The target was a DUF4250 domain-containing protein from Marinomonas, possibly a single domain of it.

Target sequence: MNLNNQNIASMDINMLFSIINLKLRNDFSSLSSLCASFEIDEQRLIERLKSGGFHFETKENQFKRDSL

Starting binder sequence: EKKKKMSIKELFKLLKEEVKKELPGEDEEIREKFLEIISWFEEFFVGDDDDDYNEDKYEDILEFIQMNAESYDEDYKDLVEKVLKKVMKEIKQ

The two are predicted to dock like this:
């Protein structure tokens, strides 16, 4: 199954967080390269994960859960 | 002398086998839902051309499977912890 703009909008948010972070940790050196590879709107992905309480940390190349 | 080379396909096979081995404590539905979550991760990883063994990647996958399973219902916690502990042990042998 491929990530795409449709499933980033509808996938369970914890599942999306997990798949994106796994791909970033193991397959892609940047969020932009991941999004380019899957033809995903980077801002849309950031906003989807932000709505679930996650933010991107460039230094670690990972989304992280927002603090309490 | 031990040697262990596990493909990502074999990782998911082992995961599903360990879930099926667990005696249903109370509800087979919990076991079936855990299998469903595992299959979602499998769909995103098995079928890629990336079959190289990678212990750190496999540990990360198991960690995220655990997080996802526990986020659905605390009733899954005991089953999930038991299965993932056994699978983690197999990865590290």

The structures and binding outcomes described here were all computed, so they are predictions rather than measurements.

## Trial 1: F41Y and Y72F

Replacing F41 with tyrosine and Y72 with phenylalanine was disfavored by the calculation. The starting design remained the reference, the best design so far against which each trial was compared.

F41, in the binder's second helix, had rested against target M15, S18, I19 and L22, a mostly nonpolar helical surface. Y72, in the third helix, had only grazed target D12. The variant could not be placed reliably on the target, so its contacts were unknown. A hydroxyl added at position 41 may have been costly to bury, but the two replacements were not separated.

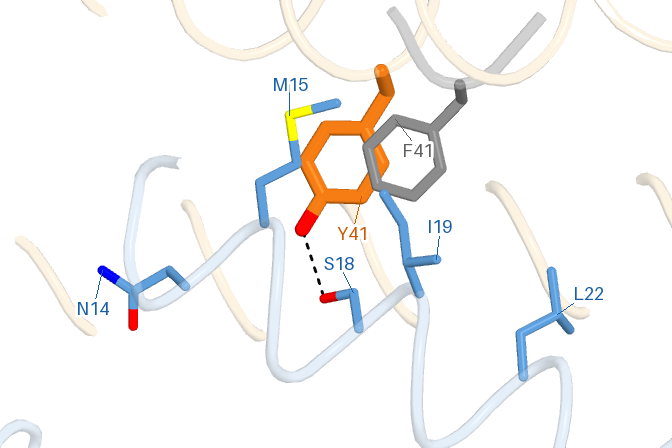
F41Y beside target N14, M15, S18, I19 and L22, with the old side chain in gray, the new one in orange and target residues in blue. Throughout, dashed lines are the polar contacts of just the one model drawn; some don't hold up in repeat predictions, and the text doesn't count them.

## Trial 2: Y72A

Y72A alone was predicted to improve binding, and the variant became the reference.

The tyrosine had made only glancing contact with D12, in a target loop, and alanine had no lasting contact with the target. The large ring was evidently dispensable. Removing it may have let the binder's third helix settle more easily, although the contacts did not explain the gain.

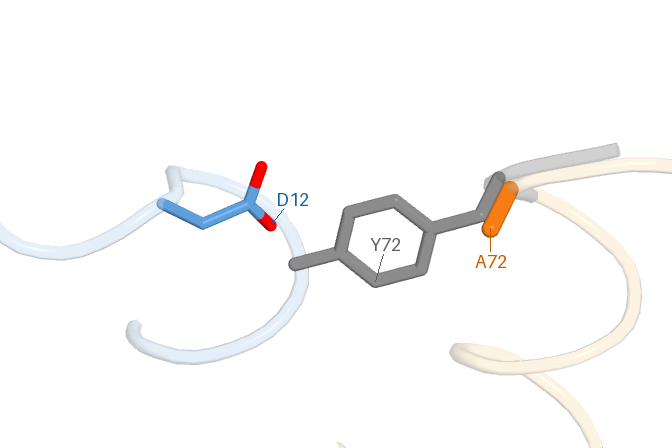
Y72A near target D12.

## Trial 3: F41L and N68L

The calculation strongly disfavored F41L combined with N68L, and neither was kept.

Binder N68, in the third helix, had lain against target N14 and M15, with hydrogen bonds to S18 and the backbone of M15. A leucine side chain cannot form those bonds. At position 41, leucine also offered less surface than phenylalanine to cover target M15, S18, I19 and L22. No dependable model of the complex emerged, and either loss could have been responsible.

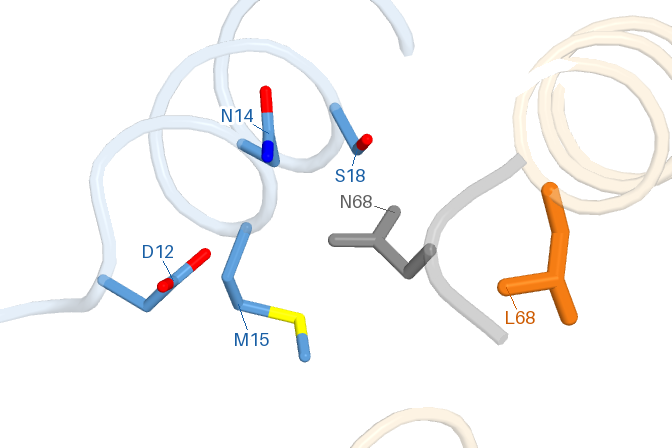
N68L near target D12, N14, M15 and S18, with the variant overlaid on the earlier design's pose.

## Trial 4: F44Y and D60Y

Tyrosines in place of F44 and D60 were predicted to impair binding severely. The reference stayed as it was.

F44, in the binder's second helix, had contacted target M1, L3, N7, M11 and I19. D60, in the third helix, had formed a salt bridge with target R25. The variant's position on the target was uncertain. Tyrosine retained an aromatic ring at position 44, but at position 60 it removed a charge and added bulk, making D60Y the more plausible cause on chemical grounds.

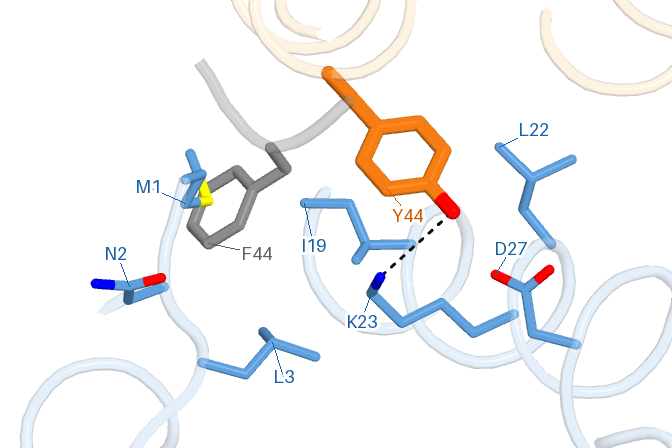
F44Y with target M1, N2, L3, I19, L22, K23 and D27.

## Trial 5: F41Y and E43K

F41Y together with E43K was disfavored by the calculation and was not carried forward.

Binder Y41 kept the contacts with target M15, S18, I19 and L22 and added a hydrogen bond to S18. Binder N68, meanwhile, lost its own bond to S18, along with its packing and hydrogen bond to M15. The new hydroxyl may have competed with N68 for the serine. In the binder's second helix, K43 preserved the backbone-to-backbone hydrogen bond with target M1 and also leaned against that residue. Its charge reversal could still have contributed to the result.

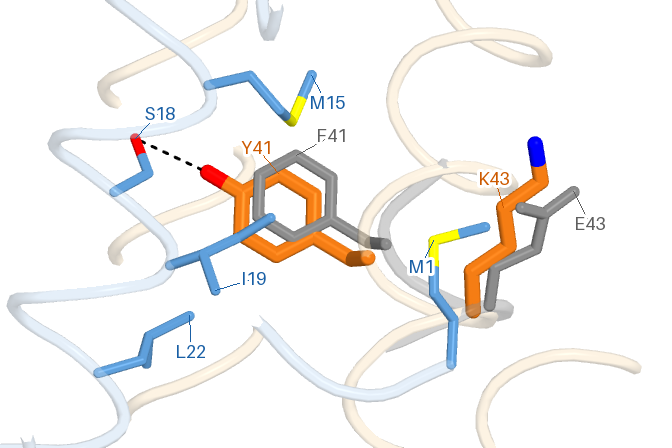
F41Y and E43K with target M1, M15, S18, I19 and L22.

## Trial 6: F41H and I61F

A large loss of binding was predicted for F41H with I61F, so the reference was unchanged.

Binder F41 and I61 had both touched target L22, from the second and third helices respectively. Histidine put a smaller, more polar ring against a largely hydrophobic patch, while phenylalanine at position 61 may have crowded the space around L22. Both explanations remained tentative because the variant had no trustworthy bound arrangement.

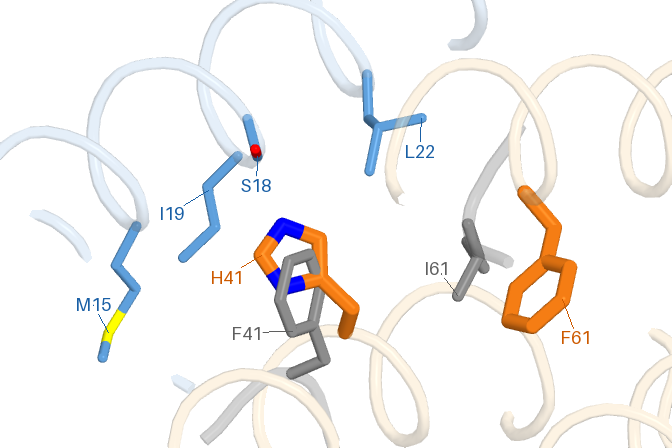
F41H and I61F with target M15, S18, I19 and L22.

## Trial 7: F64E and S71R

The calculation favored F64E with S71R, and this variant became the reference.

F64, in the binder's third helix, had lain across target F17, S18, N21 and L22. Glutamate kept contact with S18 and L22 while adding a hydrogen bond to S18 and a salt bridge with R25. It appeared to suit a site where hydrophobic surface bordered polar groups. Further along the helix, R71 rested against target N14, which serine had only brushed.

Binder K57 also gained a salt bridge with target D27, and binder D60 a hydrogen bond to target N26. In exchange, binder M67 lost contact with target F17, and binder N68 lost its packing against N14 and its bond to the M15 backbone. The gain belonged to the pair, since neither replacement was tested alone.

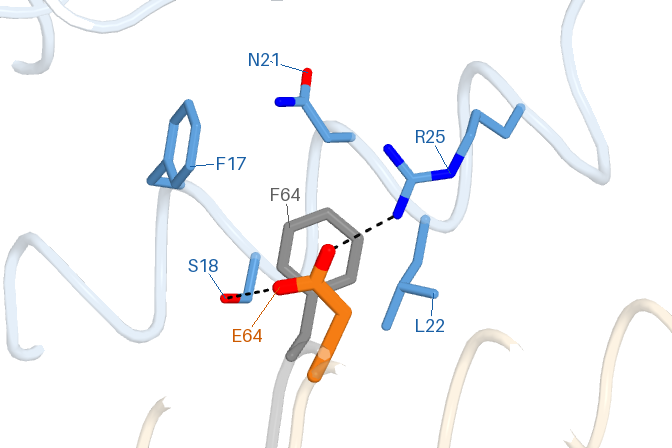
F64E with target F17, S18, N21, L22 and R25.

## Trial 8: P24G and W40T

P24G and W40T together were predicted to improve binding. Both entered the reference.

Position 24, in a binder loop, made no persistent contact with the target as either proline or glycine. In the second helix, threonine still touched target M15, as the much larger tryptophan had, and binder N68 regained its hydrogen bond to the M15 backbone. Less bulk beside M15 may have allowed a better fit, or a more flexible loop may have helped the helices adjust.

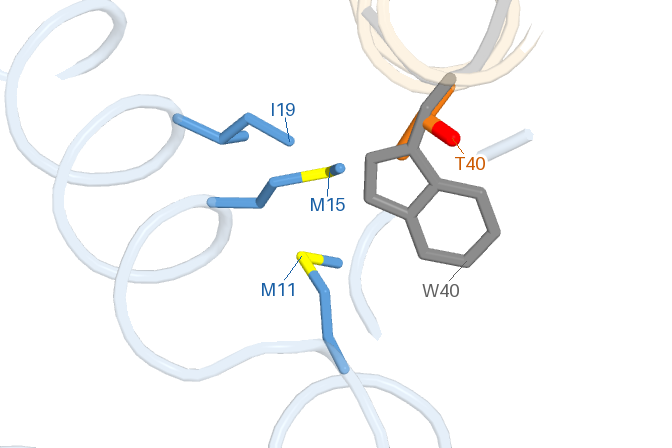
W40T with target M11, M15 and I19.

## Trial 9: F44Y

F44Y on its own left predicted binding essentially unchanged, and the reference kept phenylalanine.

Tyrosine preserved the contacts with target M1, N2, L3, N7, M11 and I19, as well as the backbone hydrogen bond to K23. It added a hydrogen bond to N7, which perhaps only repaid the cost of taking the hydroxyl out of water. This tolerance pointed toward D60Y as the problem in trial 4, although the reference had changed since then.

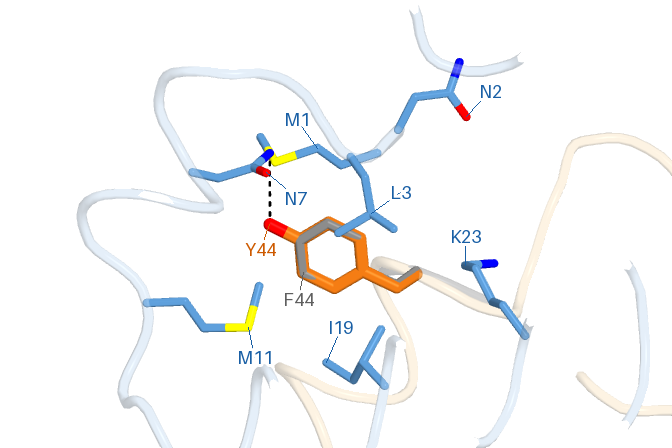
F44Y with target M1, N2, L3, N7, M11, I19 and K23.

## Trial 10: E43Q and I61A

The pair E43Q and I61A was heavily disfavored by the calculation and was dropped.

Binder Q43 maintained the backbone hydrogen bond with target M1. The visible loss was at position 61, where alanine scarcely reached the target L22 side chain that isoleucine had pressed against. A gap in this hydrophobic contact was a likely explanation, though removal of the negative charge at position 43 could also have mattered.

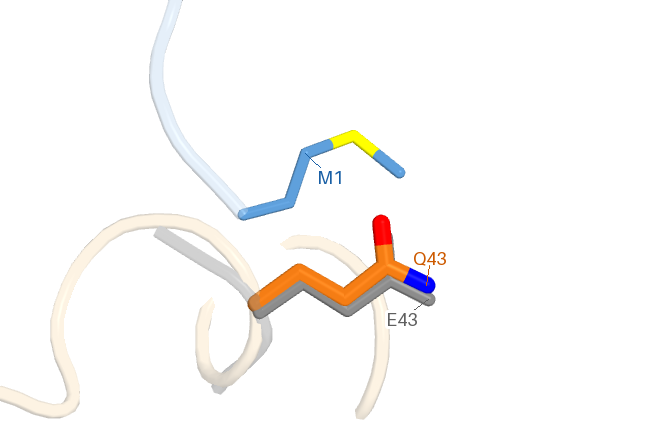
E43Q beside target M1.

## Trial 11: F41T and E43A

With F41T and E43A, the calculation indicated greatly impaired binding. The reference was retained.

Binder F41 had covered target S18, I19 and L22, and E43 had bonded through its backbone to target M1. The variant could not be positioned with confidence. Threonine was probably too short and polar to stand in for the ring. Alanine could in principle still make the backbone bond, but its separate effect was unknown.

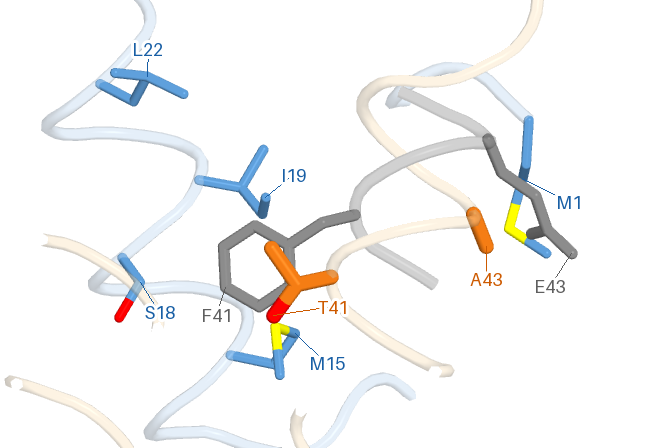
F41T and E43A with target M1, M15, S18, I19 and L22.

## Trial 12: F41L and E43L

Leucines at both F41 and E43 were strongly disfavored by the calculation, and neither replacement was adopted.

Binder L41 touched target M15 and I19 but lost the ring's contacts with S18 and L22. L43 kept the backbone bond to target M1. Elsewhere, the salt bridge from binder K57 to target D27 and the hydrogen bond from binder D60 to target N26 disappeared. Binder N68 gained contact with target N14, but binder D48 came near the like-charged target D27. These changes suggested a shifted interface, possibly because hydrophobicity without the ring's shape was insufficient at position 41.

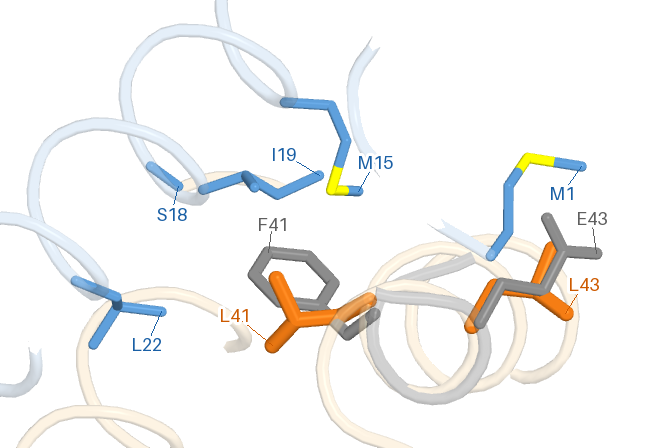
F41L and E43L with target M1, M15, S18, I19 and L22.

## Trial 13: F45L and K57R

Predicted binding was about the same after F45L and K57R, so the reference did not change.

F45, in the binder's second helix, had contacted target I19, L22 and K23, whereas leucine reached only L22. In the third helix, R57 stayed against target N26 but lacked lysine's salt bridge with D27. Binder D60 lost its contact with L22 and its bond to N26, and binder E64 lost its salt bridge with R25. The contacts did not explain why these losses had so little effect.

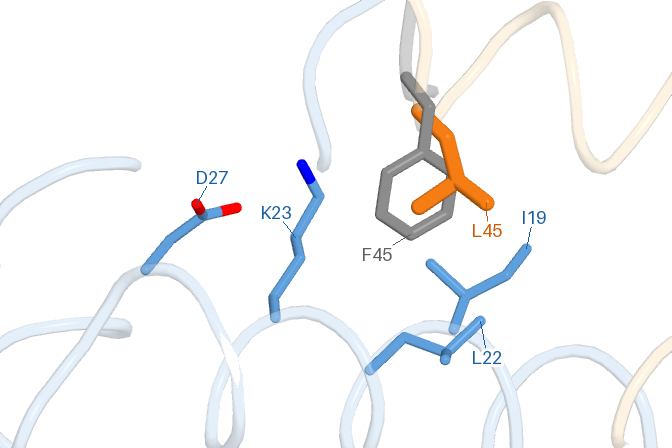
F45L with target I19, L22, K23 and D27.

## Trial 14: F44W

The calculation was roughly neutral toward F44W, and phenylalanine stayed in the reference.

Tryptophan retained target L3, M11 and I19 and the backbone bond to K23. It gave up M1, N2 and N7 and reached target I20, F38 and I40 instead. Binder E43 lost its backbone bond with M1, and binder F45 lost contact with I19. Binder D48 gained a salt bridge with target K23 but also approached the negative D27. The larger ring seemed to trade one set of interactions for another of similar value.

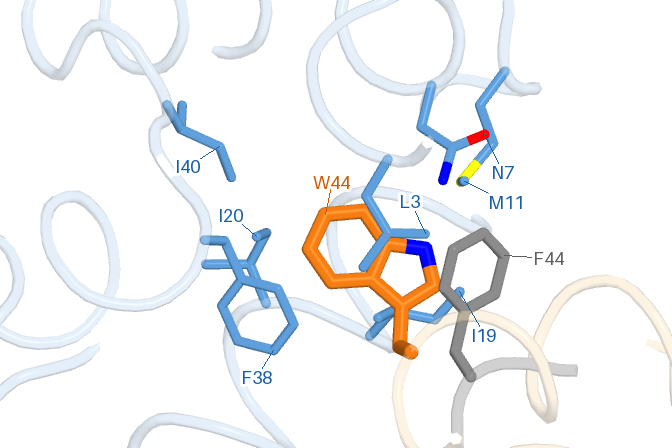
F44W with target L3, N7, M11, I19, I20, F38 and I40.

## Trial 15: E43M and E64L

E43M with E64L was predicted to weaken binding sharply, and the variant was set aside.

Binder M43 kept the backbone bond to target M1 and added packing there. L64 still touched target S18 and L22 but could form neither the hydrogen bond to S18 nor the salt bridge with R25. Binder F41 also lost contact with L22, and binder D60 lost its bond to N26. As in trial 7, the result was consistent with a preference for glutamate over a nonpolar residue at position 64, although E43M was not ruled out as a cause.

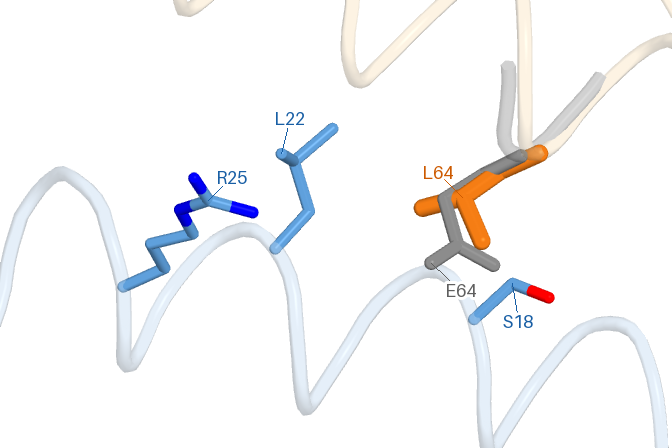
E64L with target S18, L22 and R25.

## Trial 16: I38V

I38V made no appreciable difference to predicted binding and was not kept.

Position 38 lay in the binder's second helix, and neither isoleucine nor valine made sustained contact with the target. Trimming a methyl group there apparently mattered little to the interface.

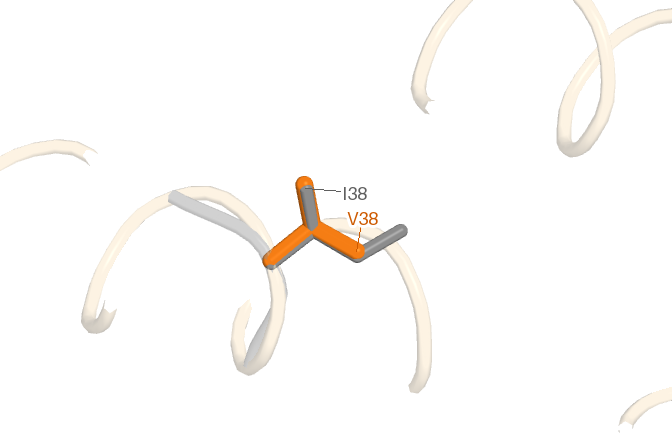
I38V in the binder, with no target residue close enough to be drawn.

## Trial 17: F45L and L84I

F45L paired with L84I was favored by the calculation, and the variant became the reference.

As in trial 13, binder L45 kept contact with target L22 and gave up I19 and K23. Position 84, in the binder's fourth helix, did not engage the target before or after replacement. Binder N68 regained contact with target N14. The contacts offered little explanation for the gain. L84I may have adjusted the binder's internal packing, or F45L may have carried a benefit that K57R had masked.

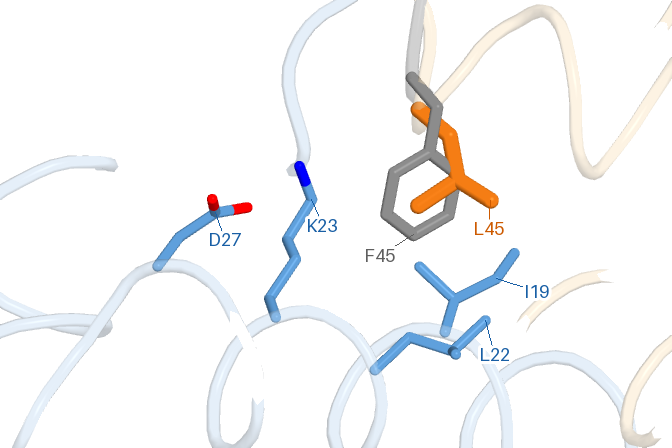
F45L alongside target I19, L22, K23 and D27.

## The final design and the target's preferences

The best design overall came from trial 17 and carried P24G, W40T, F45L, F64E, S71R, Y72A and L84I. It was predicted to bind far better than the starting design, with a confidently modelled interface.

Final binder sequence: EKKKKMSIKELFKLLKEEVKKELGGEDEEIREKFLEIISTFEEFLVGDDDDDYNEDKYEDILEEIQMNAERADEDYKDLVEKVIKKVMKEIKQ

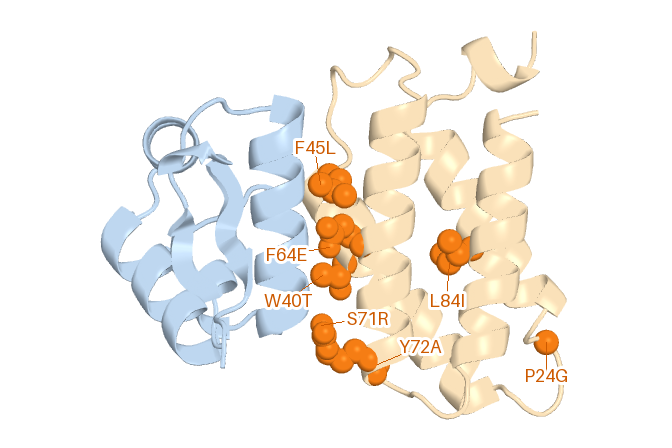
The whole final complex, with the target in pale blue, the binder in pale orange and side chains that differ from the start as orange spheres.

The predictions favored hydrophobic coverage of target M15, I19 and L22 by the binder's second and third helices. Binder F41 spanned this patch, while L45 and I61 met L22. Every variant that replaced F41 or I61 was disfavored, though each also carried another replacement. Binder position 44, facing the target's N-terminal residues and I19, accepted phenylalanine, tyrosine or tryptophan about equally. Extra bulk was not needed everywhere, since threonine served at position 40 and alanine was preferred at 72.

Around this patch, the predictions favored polar partners. Binder D60 and E64 paired with target R25, E64 and N68 hydrogen-bonded to target S18, and N68 also bonded to the M15 backbone. Binder R71 bonded to target N14 despite lying near the positive target R65. Binder K57 paired with target D27, although one variant lost that bridge with little net effect. Binder E43 held target M1 through its backbone, and all variants replacing it fared worse, again always alongside another replacement.

On this evidence, the predictions favored keeping F41, E43 and I61, an aromatic ring at 44, acids at 60 and 64, and asparagine at 68. The changes to avoid were shrinking or adding polarity to F41, shrinking or enlarging I61, and putting hydrophobic side chains in place of the polar groups facing target S18 and R25.